# Exploring a minibinder against a winged helix protein

The target is a winged helix DNA-binding domain-containing protein from Actinomycetes.

Target sequence: MVEVRGWTSPDAWILASITTSRRGSTLSRVIGTADAFNHGIPSRDQLASSFGALIDAGLVDVTDGRFRLTRNGKRIRKTWRGGAFEWGQVLPRLEPIPRSSREYPLTSEEWQRAYDEYYPPERRSR

Starting binder sequence: MSEEERRVLKRFLERLARRARGELRDAEEFLRFVRERRRRKEGLSEEELREDMEVLKAALKSGRRSAEEVVERYYDPFRDFFRLLIEYERRRRR

In silico complex, binder last:
């Protein structure tokens, strides 16, 4: 067993940051939601790793630039009693599912565009 | 977003950030307004708007960001939510 790597708290954080809505989340929406939940901007590397594993596990689909929860993803992401920012229960639910090491193809330029959409330079204090 | 719109959004978020039970009723009134104006299965659903509201509440709850900063950071990714909120507030103030 050379590449057995379990799910991590950052993986749960990223899954929790995807809306349950059928519309799905743009990347900028995921970044903003993650920042709201955990007071930090997920790096390109973290997003590539987490999205890749979540897609391989059948929990997340990506179409038309939007990340959507599958039926299984919604079940795992389901927040308990505290609403969307009660994401601490996500990691235990992920643990029984095998985790791949696949990376989602996310360039630095794509990440930067999404971050700039979340927090546009013209809206930052000058 | 105009300066007036920014003030409207800021004031609503300031009310939302207060933890009194009455502040939750303001949020429920907005959701009822949206439900009454939208047909089923058109535009954002009430559930989508509740999730948006919970994300924005989490951003405010950290204490690290003012209501003004939350408006500036989250307006574009949450545009549909904020546009509906502006409409709601304008009708309330007439």
């Amino acid at each position: 067993m050379v590449e057995v790597r379990g799910w991590t708290s950052p993986d749960a954080w990223i899954l929790a940051s995807i809306t349950t809505s059928r519309r799905g989340s743009t990347l900028s929406r995921v970044i903003g939601t993650a920042d709201a939940f955990n007071h930090g901007i997920p790096s390109r590397d973290q997003l590539a790793s987490s999205f890749g594993a979540l897609i391989d596990a059948g929990l997340v689909d990506v179409t038309d630039g939007r990340f959507r929860l599958t039926r299984n993803g919604k079940r795992i992401r389901k927040t308990w009693r505290g609403g969307a920012f009660e994401w601490g229960q996500v990691l235990p639910r992920l643990e029984p599912i095998p985790r791949s090491s696949r990376e989602y193809p996310l360039t630095s330029e794509e990440w930067q565009r999404a971050y700039d959409e979340y927090y546009p330079p013209e809206r930052r204090s000058r | 977003m105009s300066e007036e719109e920014r003030r409207v959004l800021k004031r609503f978020l300031e009310r939302l950030a207060r933890r009194a039970r009455g502040e939750l009723r303001d949020a429920e009134e907005f959701l009822r307004f949206v439900r009454e104006r939208r047909r089923r299965k058109e535009g954002l659903s009430e559930e989508e708007l509740r999730e948006d509201m919970e994300v924005l509440k989490a951003a405010l709850k950290s204490g690290r960001r003012s209501a003004e900063e939350v408006v500036e950071r989250y307006y574009d990714p949450f545009r549909d939510f904020f546009r509906l909120l502006i409409e709601y507030e304008r009708r309330r103030r007439r």

All structures and binding effects described here are computed rather than measured.

## Trial 1

What does D76H do in the binder's fourth helix? The modelled interaction is about as strong as before, so the starting design remains the parent sequence. Aspartate forms a salt bridge with target R123, whereas histidine rests against target E117 and hydrogen-bonds to it. One polar contact may compensate for the other.

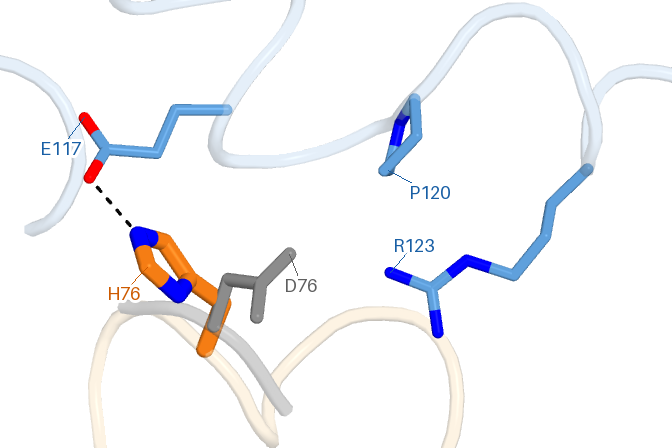
D76H, with the old side chain gray, the new one orange, and target E117, P120 and R123 blue. Dashes in these pictures mark polar contacts in a single prediction; the text follows the consensus of the predictions, so the two can differ.

## Trial 2

And P77L, one position along? It is computed to be favorable, and this variant becomes the parent sequence. Proline only grazes the target, while leucine settles against target S28, R29 and Y118, with a hydrogen bond from its backbone to R29. The gain plausibly comes from a longer nonpolar side chain and a backbone freed from proline's ring.

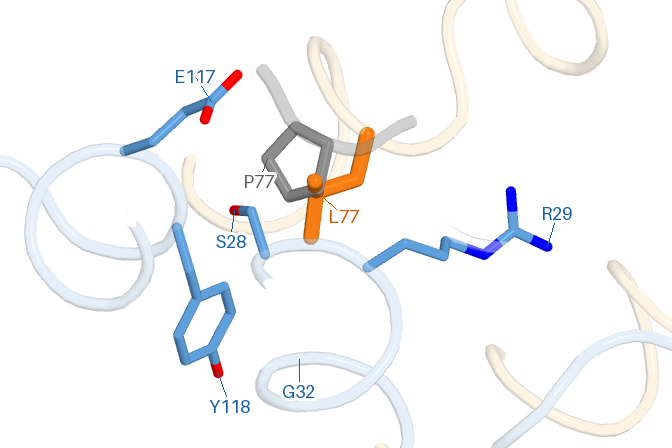
P77L beside target S28, R29 and Y118.

## Trial 3

What happens when E54S, V55E, D76S and F78Y arrive together? The variant is a far poorer predicted binder and cannot be placed reliably on the target. In the parent sequence, binder V55 lies against target T33 and F37. Burying a charge there could be costly, but no single substitution can be blamed.

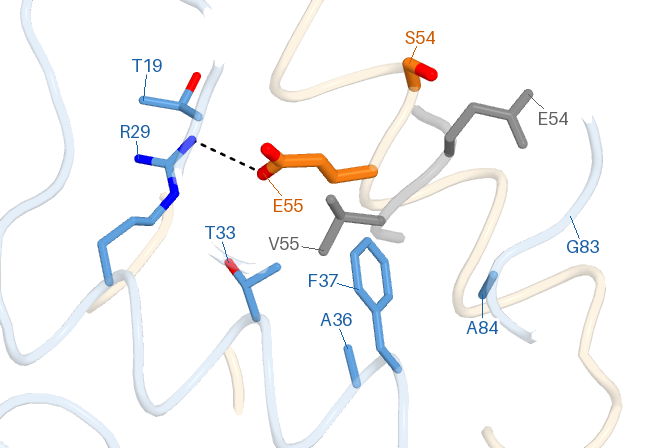
V55E and E54S near target T33, F37 and A84.

## Trial 4

Does D76H behave differently now that its neighbor is leucine? The prediction again hardly moves, and the parent sequence stays. This time histidine gives up the salt bridge to target R123 without finding a lasting partner, which suggests that the bridge is dispensable.

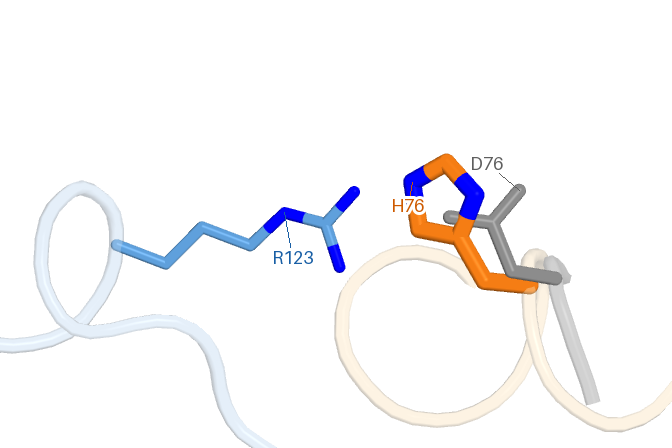
D76H with target R123.

## Trial 5

How does the binder respond to A58S, A59L, Y74P and L77D? The modelled interaction gets much weaker, and the binder sits differently. Binder Y74 had nestled against target G32, A36 and Y118, hydrogen-bonding to each. Proline keeps none of this and may distort helix 4. Aspartate at binder position 77 finds target T26 and R66, but those polar contacts do not rescue the combination.

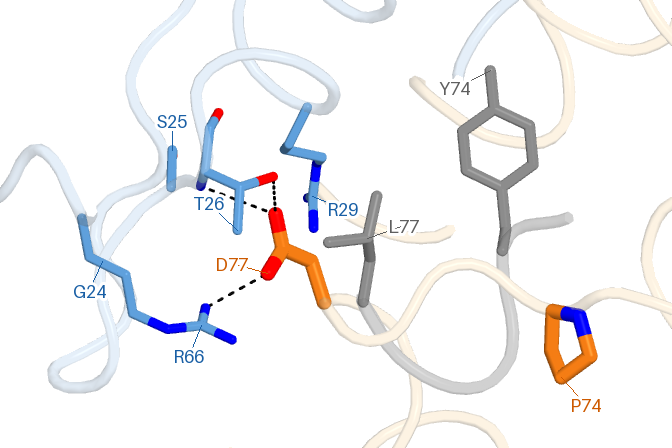
L77D and Y74P near target T26, R29 and R66, with the old binder overlaid on the new pose.

## Trial 6

What about A58F, A59L, S62D and R65Y, in helix 3 and the following loop? This set comes out far behind in the prediction. The enlarged side chains at binder positions 58 and 59 keep their partners, but the binder shifts, perhaps to make room. In the loop, aspartate loses serine's contact with target H39, and tyrosine trades a salt bridge to target D35 for hydrogen bonds.

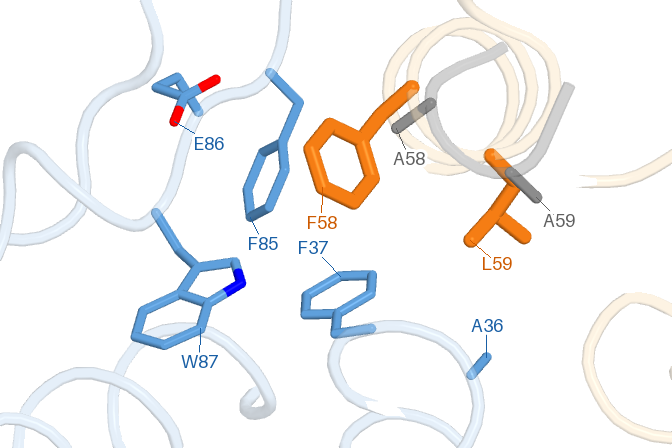
A58F and A59L near target A36, F37 and F85, with the old binder overlaid on the new pose.

## Trial 7

What follows from V55A alone? It is computed to be unfavorable. From helix 3, valine spans target T33 and F37, while alanine reaches only F37. Binder Y74 also loses its hold on target G32. Valine's branched hydrocarbon seems to fill space that a methyl group cannot.

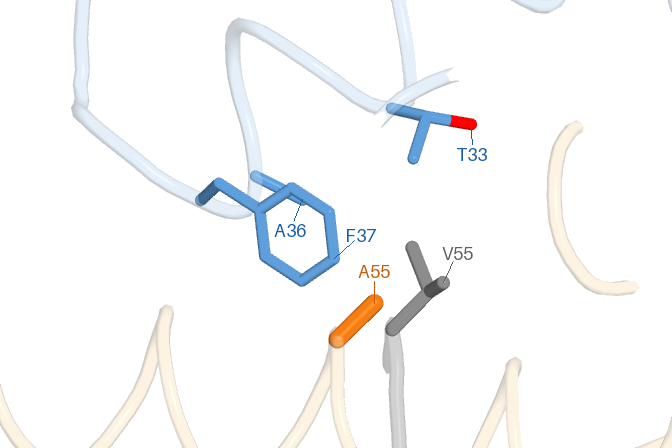
V55A facing target T33, A36 and F37.

## Trial 8

Where do E51Q, V55Y, R73M and F78Q lead? They give a much poorer predicted binder, whose placement is too uncertain to describe new contacts. The set removes the charges that paired binder E51 with target R77 and binder R73 with target D35, and puts a large ring where valine sat. Any of the substitutions could contribute.

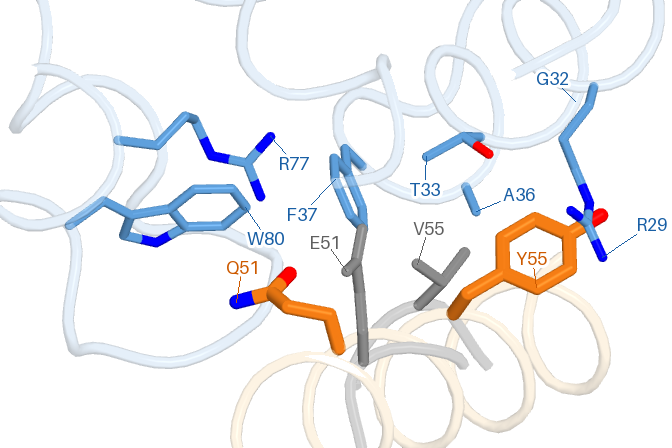
E51Q and V55Y near target T33, F37 and R77.

## Trial 9

How do the larger side chains of E54Y, A59W, S62Q and L77F fare? The modelled interaction gets far weaker. Each new residue touches the target, but the binder shifts, its R73 parts from target D35, and its Y74 loses the hydrogen bond to target G32. The added bulk may make new contacts at the expense of established ones.

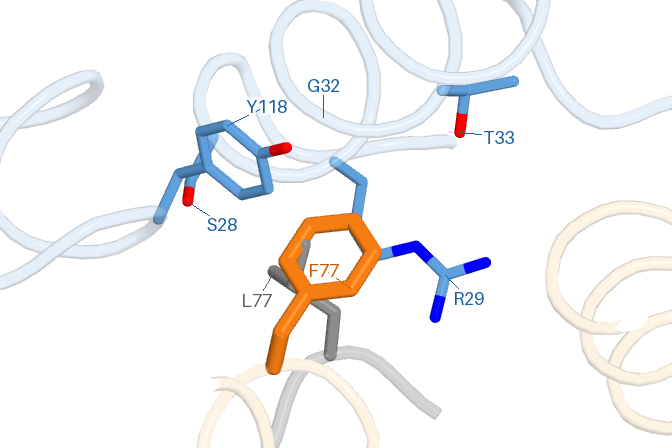
L77F beside target R29, G32 and Y118.

## Trial 10

What is the effect of E48S, early in helix 3? It is computed to be strongly unfavorable. Glutamate lies against target S21 and hydrogen-bonds to it, whereas serine holds no persistent contact, probably because it is too short. Binder Y74 also loses a hydrogen bond to target A36, so the effect may spread along the interface.

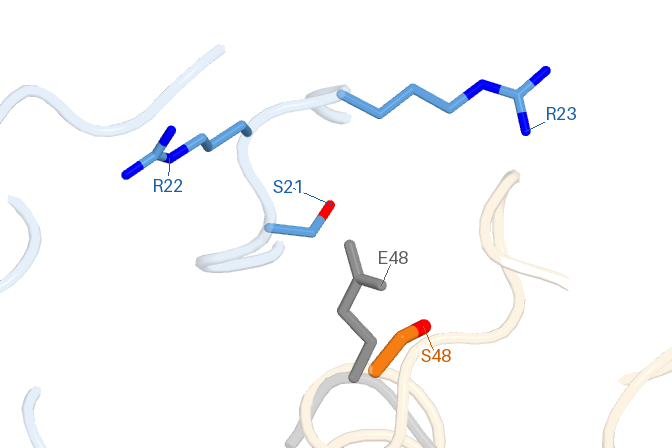
E48S next to target S21, R22 and R23.

## Trial 11

What if the only substitution is A58W? The variant comes out far behind in the prediction. Alanine tucks against target F37 and F85, while tryptophan lies by target D35, A36 and H39. The binder shifts, and its Y74 leaves target G32. The ring is apparently too large for alanine's niche.

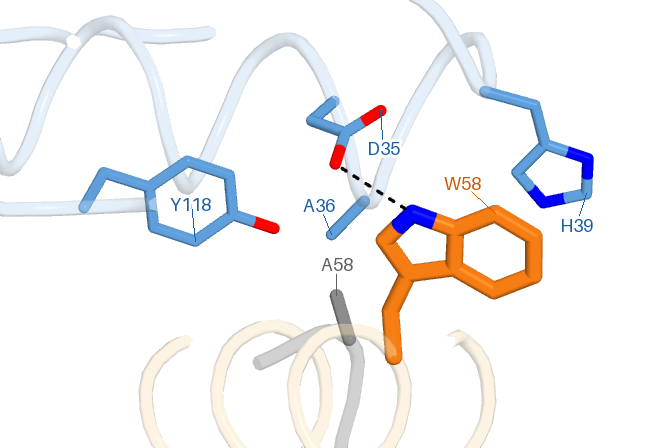
A58W near target D35, A36 and H39, with the old binder overlaid on the new pose.

## Trial 12

And A58S at the same position? Predicted binding is essentially unchanged, and the parent sequence keeps alanine. Serine still touches target F37, and binder E54 takes over the contact with target F85. Set beside tryptophan, this suggests that small size matters more here than strict hydrophobicity.

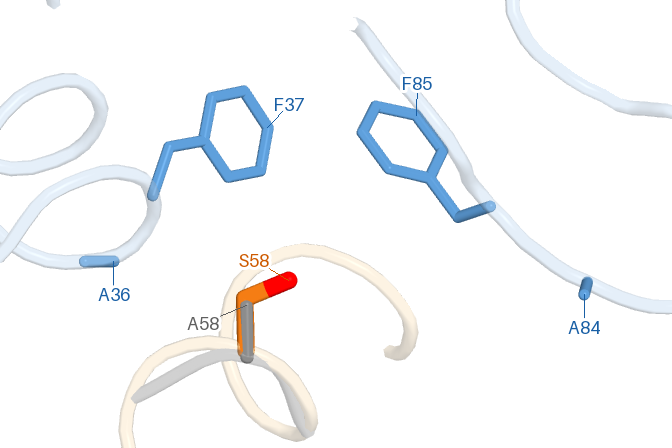
A58S beside target F37 and F85.

## Trial 13

What does E54V do, a helical turn away? It comes out level in the prediction and is not kept. Glutamate merely skims target F37, G83 and A84, while valine makes a nonpolar contact with target F85. That contact appears to add little.

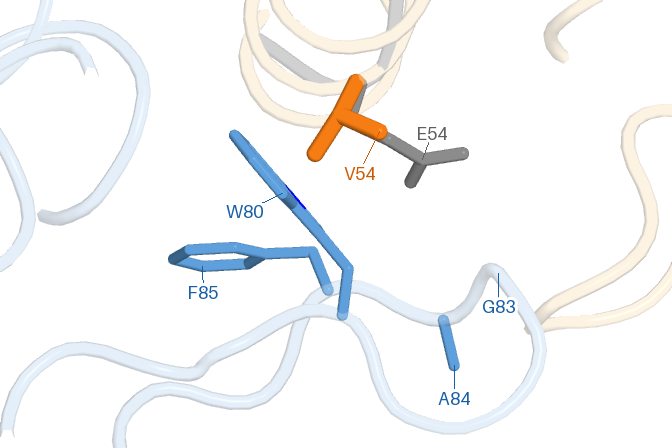
E54V near target G83, A84 and F85.

## Trial 14

What do R37N, D52R, S62N and R79P add up to? The modelled interaction stays about the same, and the parent sequence is retained. Binder positions 37 and 79 have no regular target partner before or after. Binder position 52 swaps its salt bridge with target R29 for a close approach of like charges, and position 62 lets go of target H39. The contacts do not explain why this is tolerated.

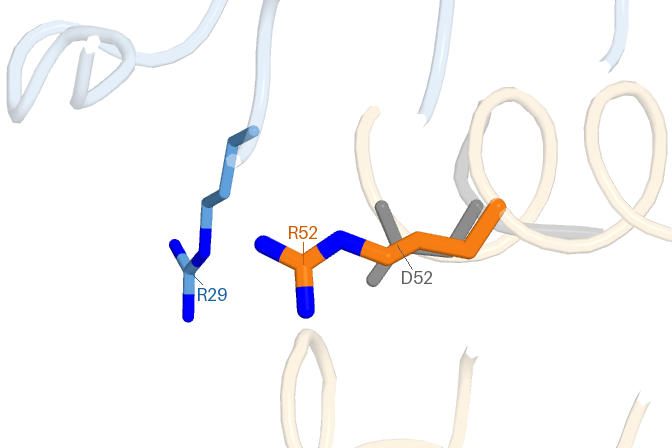
D52R with target R29.

## Trial 15

Does the extra carbon of V55I matter? The prediction shows no clear difference, so valine stays. Isoleucine covers target T33 and F37 just as valine does. Given the alanine result, a medium-sized, branched nonpolar side chain seems to suit this patch.

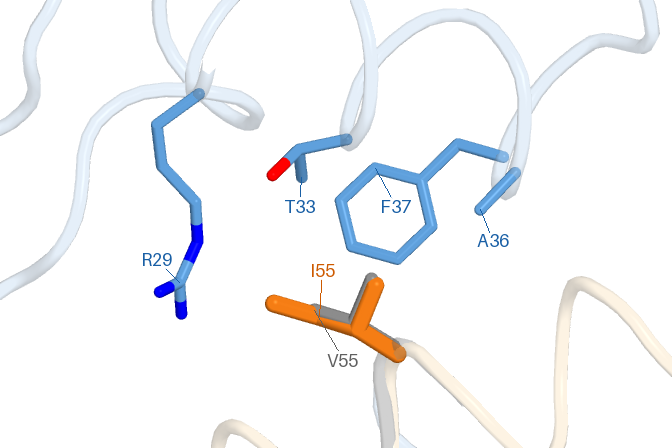
V55I facing target T33 and F37.

## Trial 16

What comes of reversing a charge with E54R? Predicted binding holds steady, and the substitution is not carried forward. Where glutamate made only glancing contact, arginine reaches target W80 and hydrogen-bonds to the backbone of target G82. It also approaches the positive target R77, and binder Y74 loses target A36, so gains and losses may cancel.

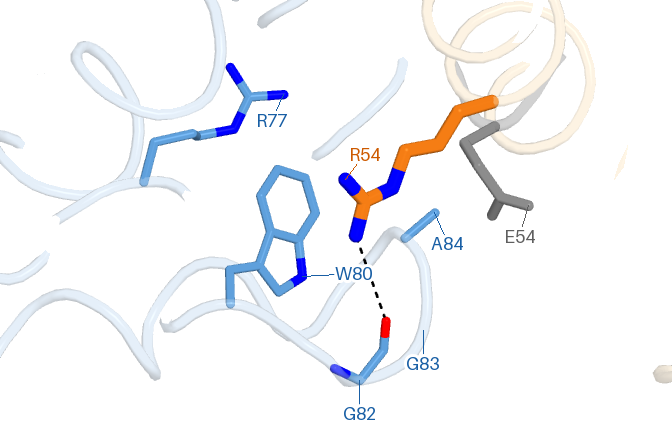
E54R near target R77, W80 and G82.

## Trial 17

How do E47L, E48N, E51D and L77Q work together? They yield a poorer predicted binder. Asparagine scarcely reaches target S21. Aspartate keeps the salt bridge to target R77 but loses target T19, and glutamine hydrogen-bonds to target S28 while giving up target Y118. Shorter reach and lost nonpolar contact are plausible causes, though they do not explain why E48S alone costs more.

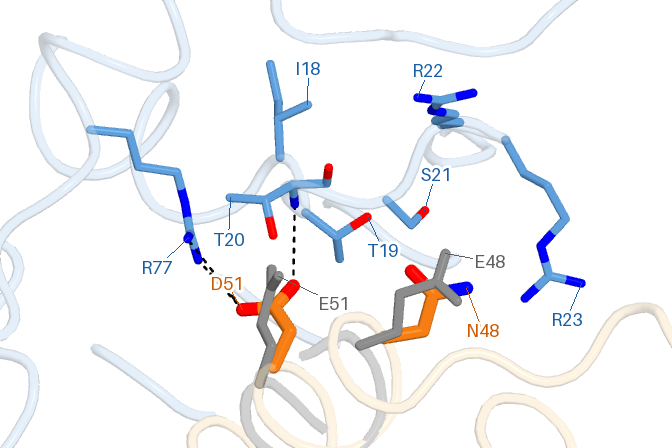
E51D and E48N beside target T19, T20, S21 and R77.

## Trial 18

What happens when D52R and S62N are combined with A67P and Y75V? This variant comes out ahead in the prediction and becomes the parent sequence. Valine at binder position 75 leans on target R123, where tyrosine had no lasting contact, while position 67 stays clear of the target. Binder E47 now hydrogen-bonds to target T20, and binder E48 meets target R23.

As in trial 14, binder R52 sits near the like-charged target R29, and binder N62 loses target H39. The different outcome hints at a role for A67P or Y75V, but neither is tested alone.

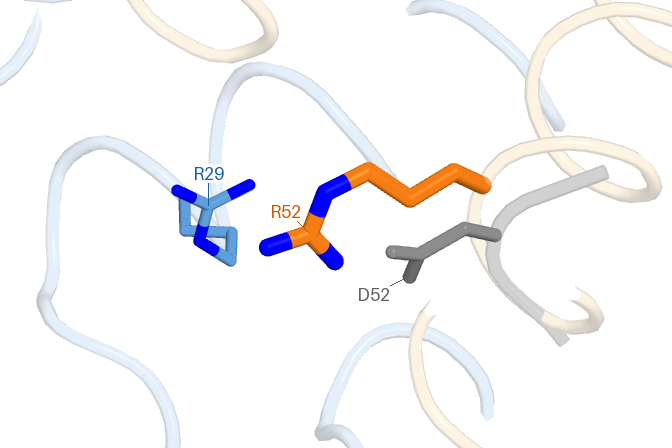
D52R alongside target R29.

## Trial 19

How does this parent sequence take E47D, E54K, R65W and D76Y? The modelled interaction gets weaker, and the set is dropped. Lysine gains contact with target W80 and A84, but the shorter aspartate loses target T20, and the aromatic residues forfeit salt bridges to target D35 and R123. Since D76H was tolerated earlier, the losses at T20 and D35 look the likelier causes.

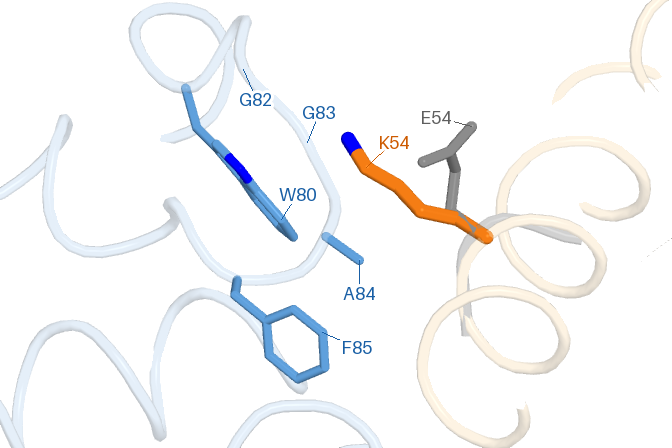
E54K near target W80 and A84.

## What the predictions favor

The best design overall carries D52R, S62N, A67P, Y75V and P77L, and is a far better predicted binder than the start.

Final binder sequence: MSEEERRVLKRFLERLARRARGELRDAEEFLRFVRERRRRKEGLSEEELRERMEVLKAALKNGRRSPEEVVERYVDLFRDFFRLLIEYERRRRR

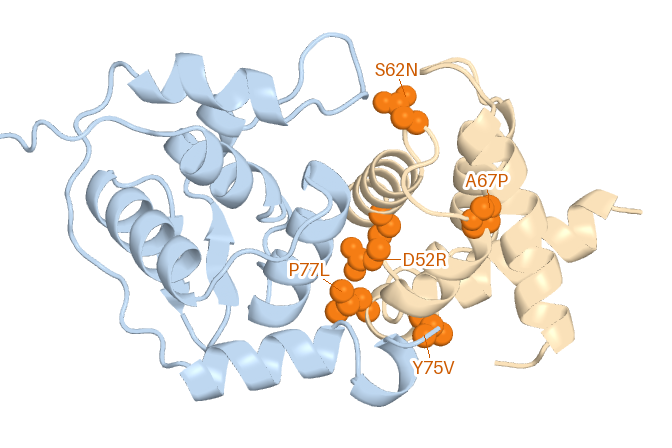
The final complex, with the target pale blue, the binder pale orange, and side chains that differ from the start as orange spheres.

So what does this target want from a binder? Along binder helix 3, the predictions favor long acidic side chains: E48 reaching target S21 and R23, E51 joining target T19, T20 and R77, and E47 meeting target T20. Of these, only E48 is tested alone. Against target F37, they favor valine or isoleucine at binder position 55 and a small residue at 58. Binder position 54 accepts varied chemistry.

On helix 4, the clearest predicted gain is leucine at 77, against target S28, R29 and Y118. Binder Y74 hydrogen-bonds to target G32, A36 and Y118, while binder R73 and the loop's R65 pair with target D35. These look worth keeping, as does binder V75, although the evidence comes from combined substitutions. The salt bridge from binder D76 appears optional.

The predictions argue against trimming binder E48 or V55, putting a large ring at position 58 and, less certainly, placing charge at 55, proline at 74, or several bulky residues across the interface at once.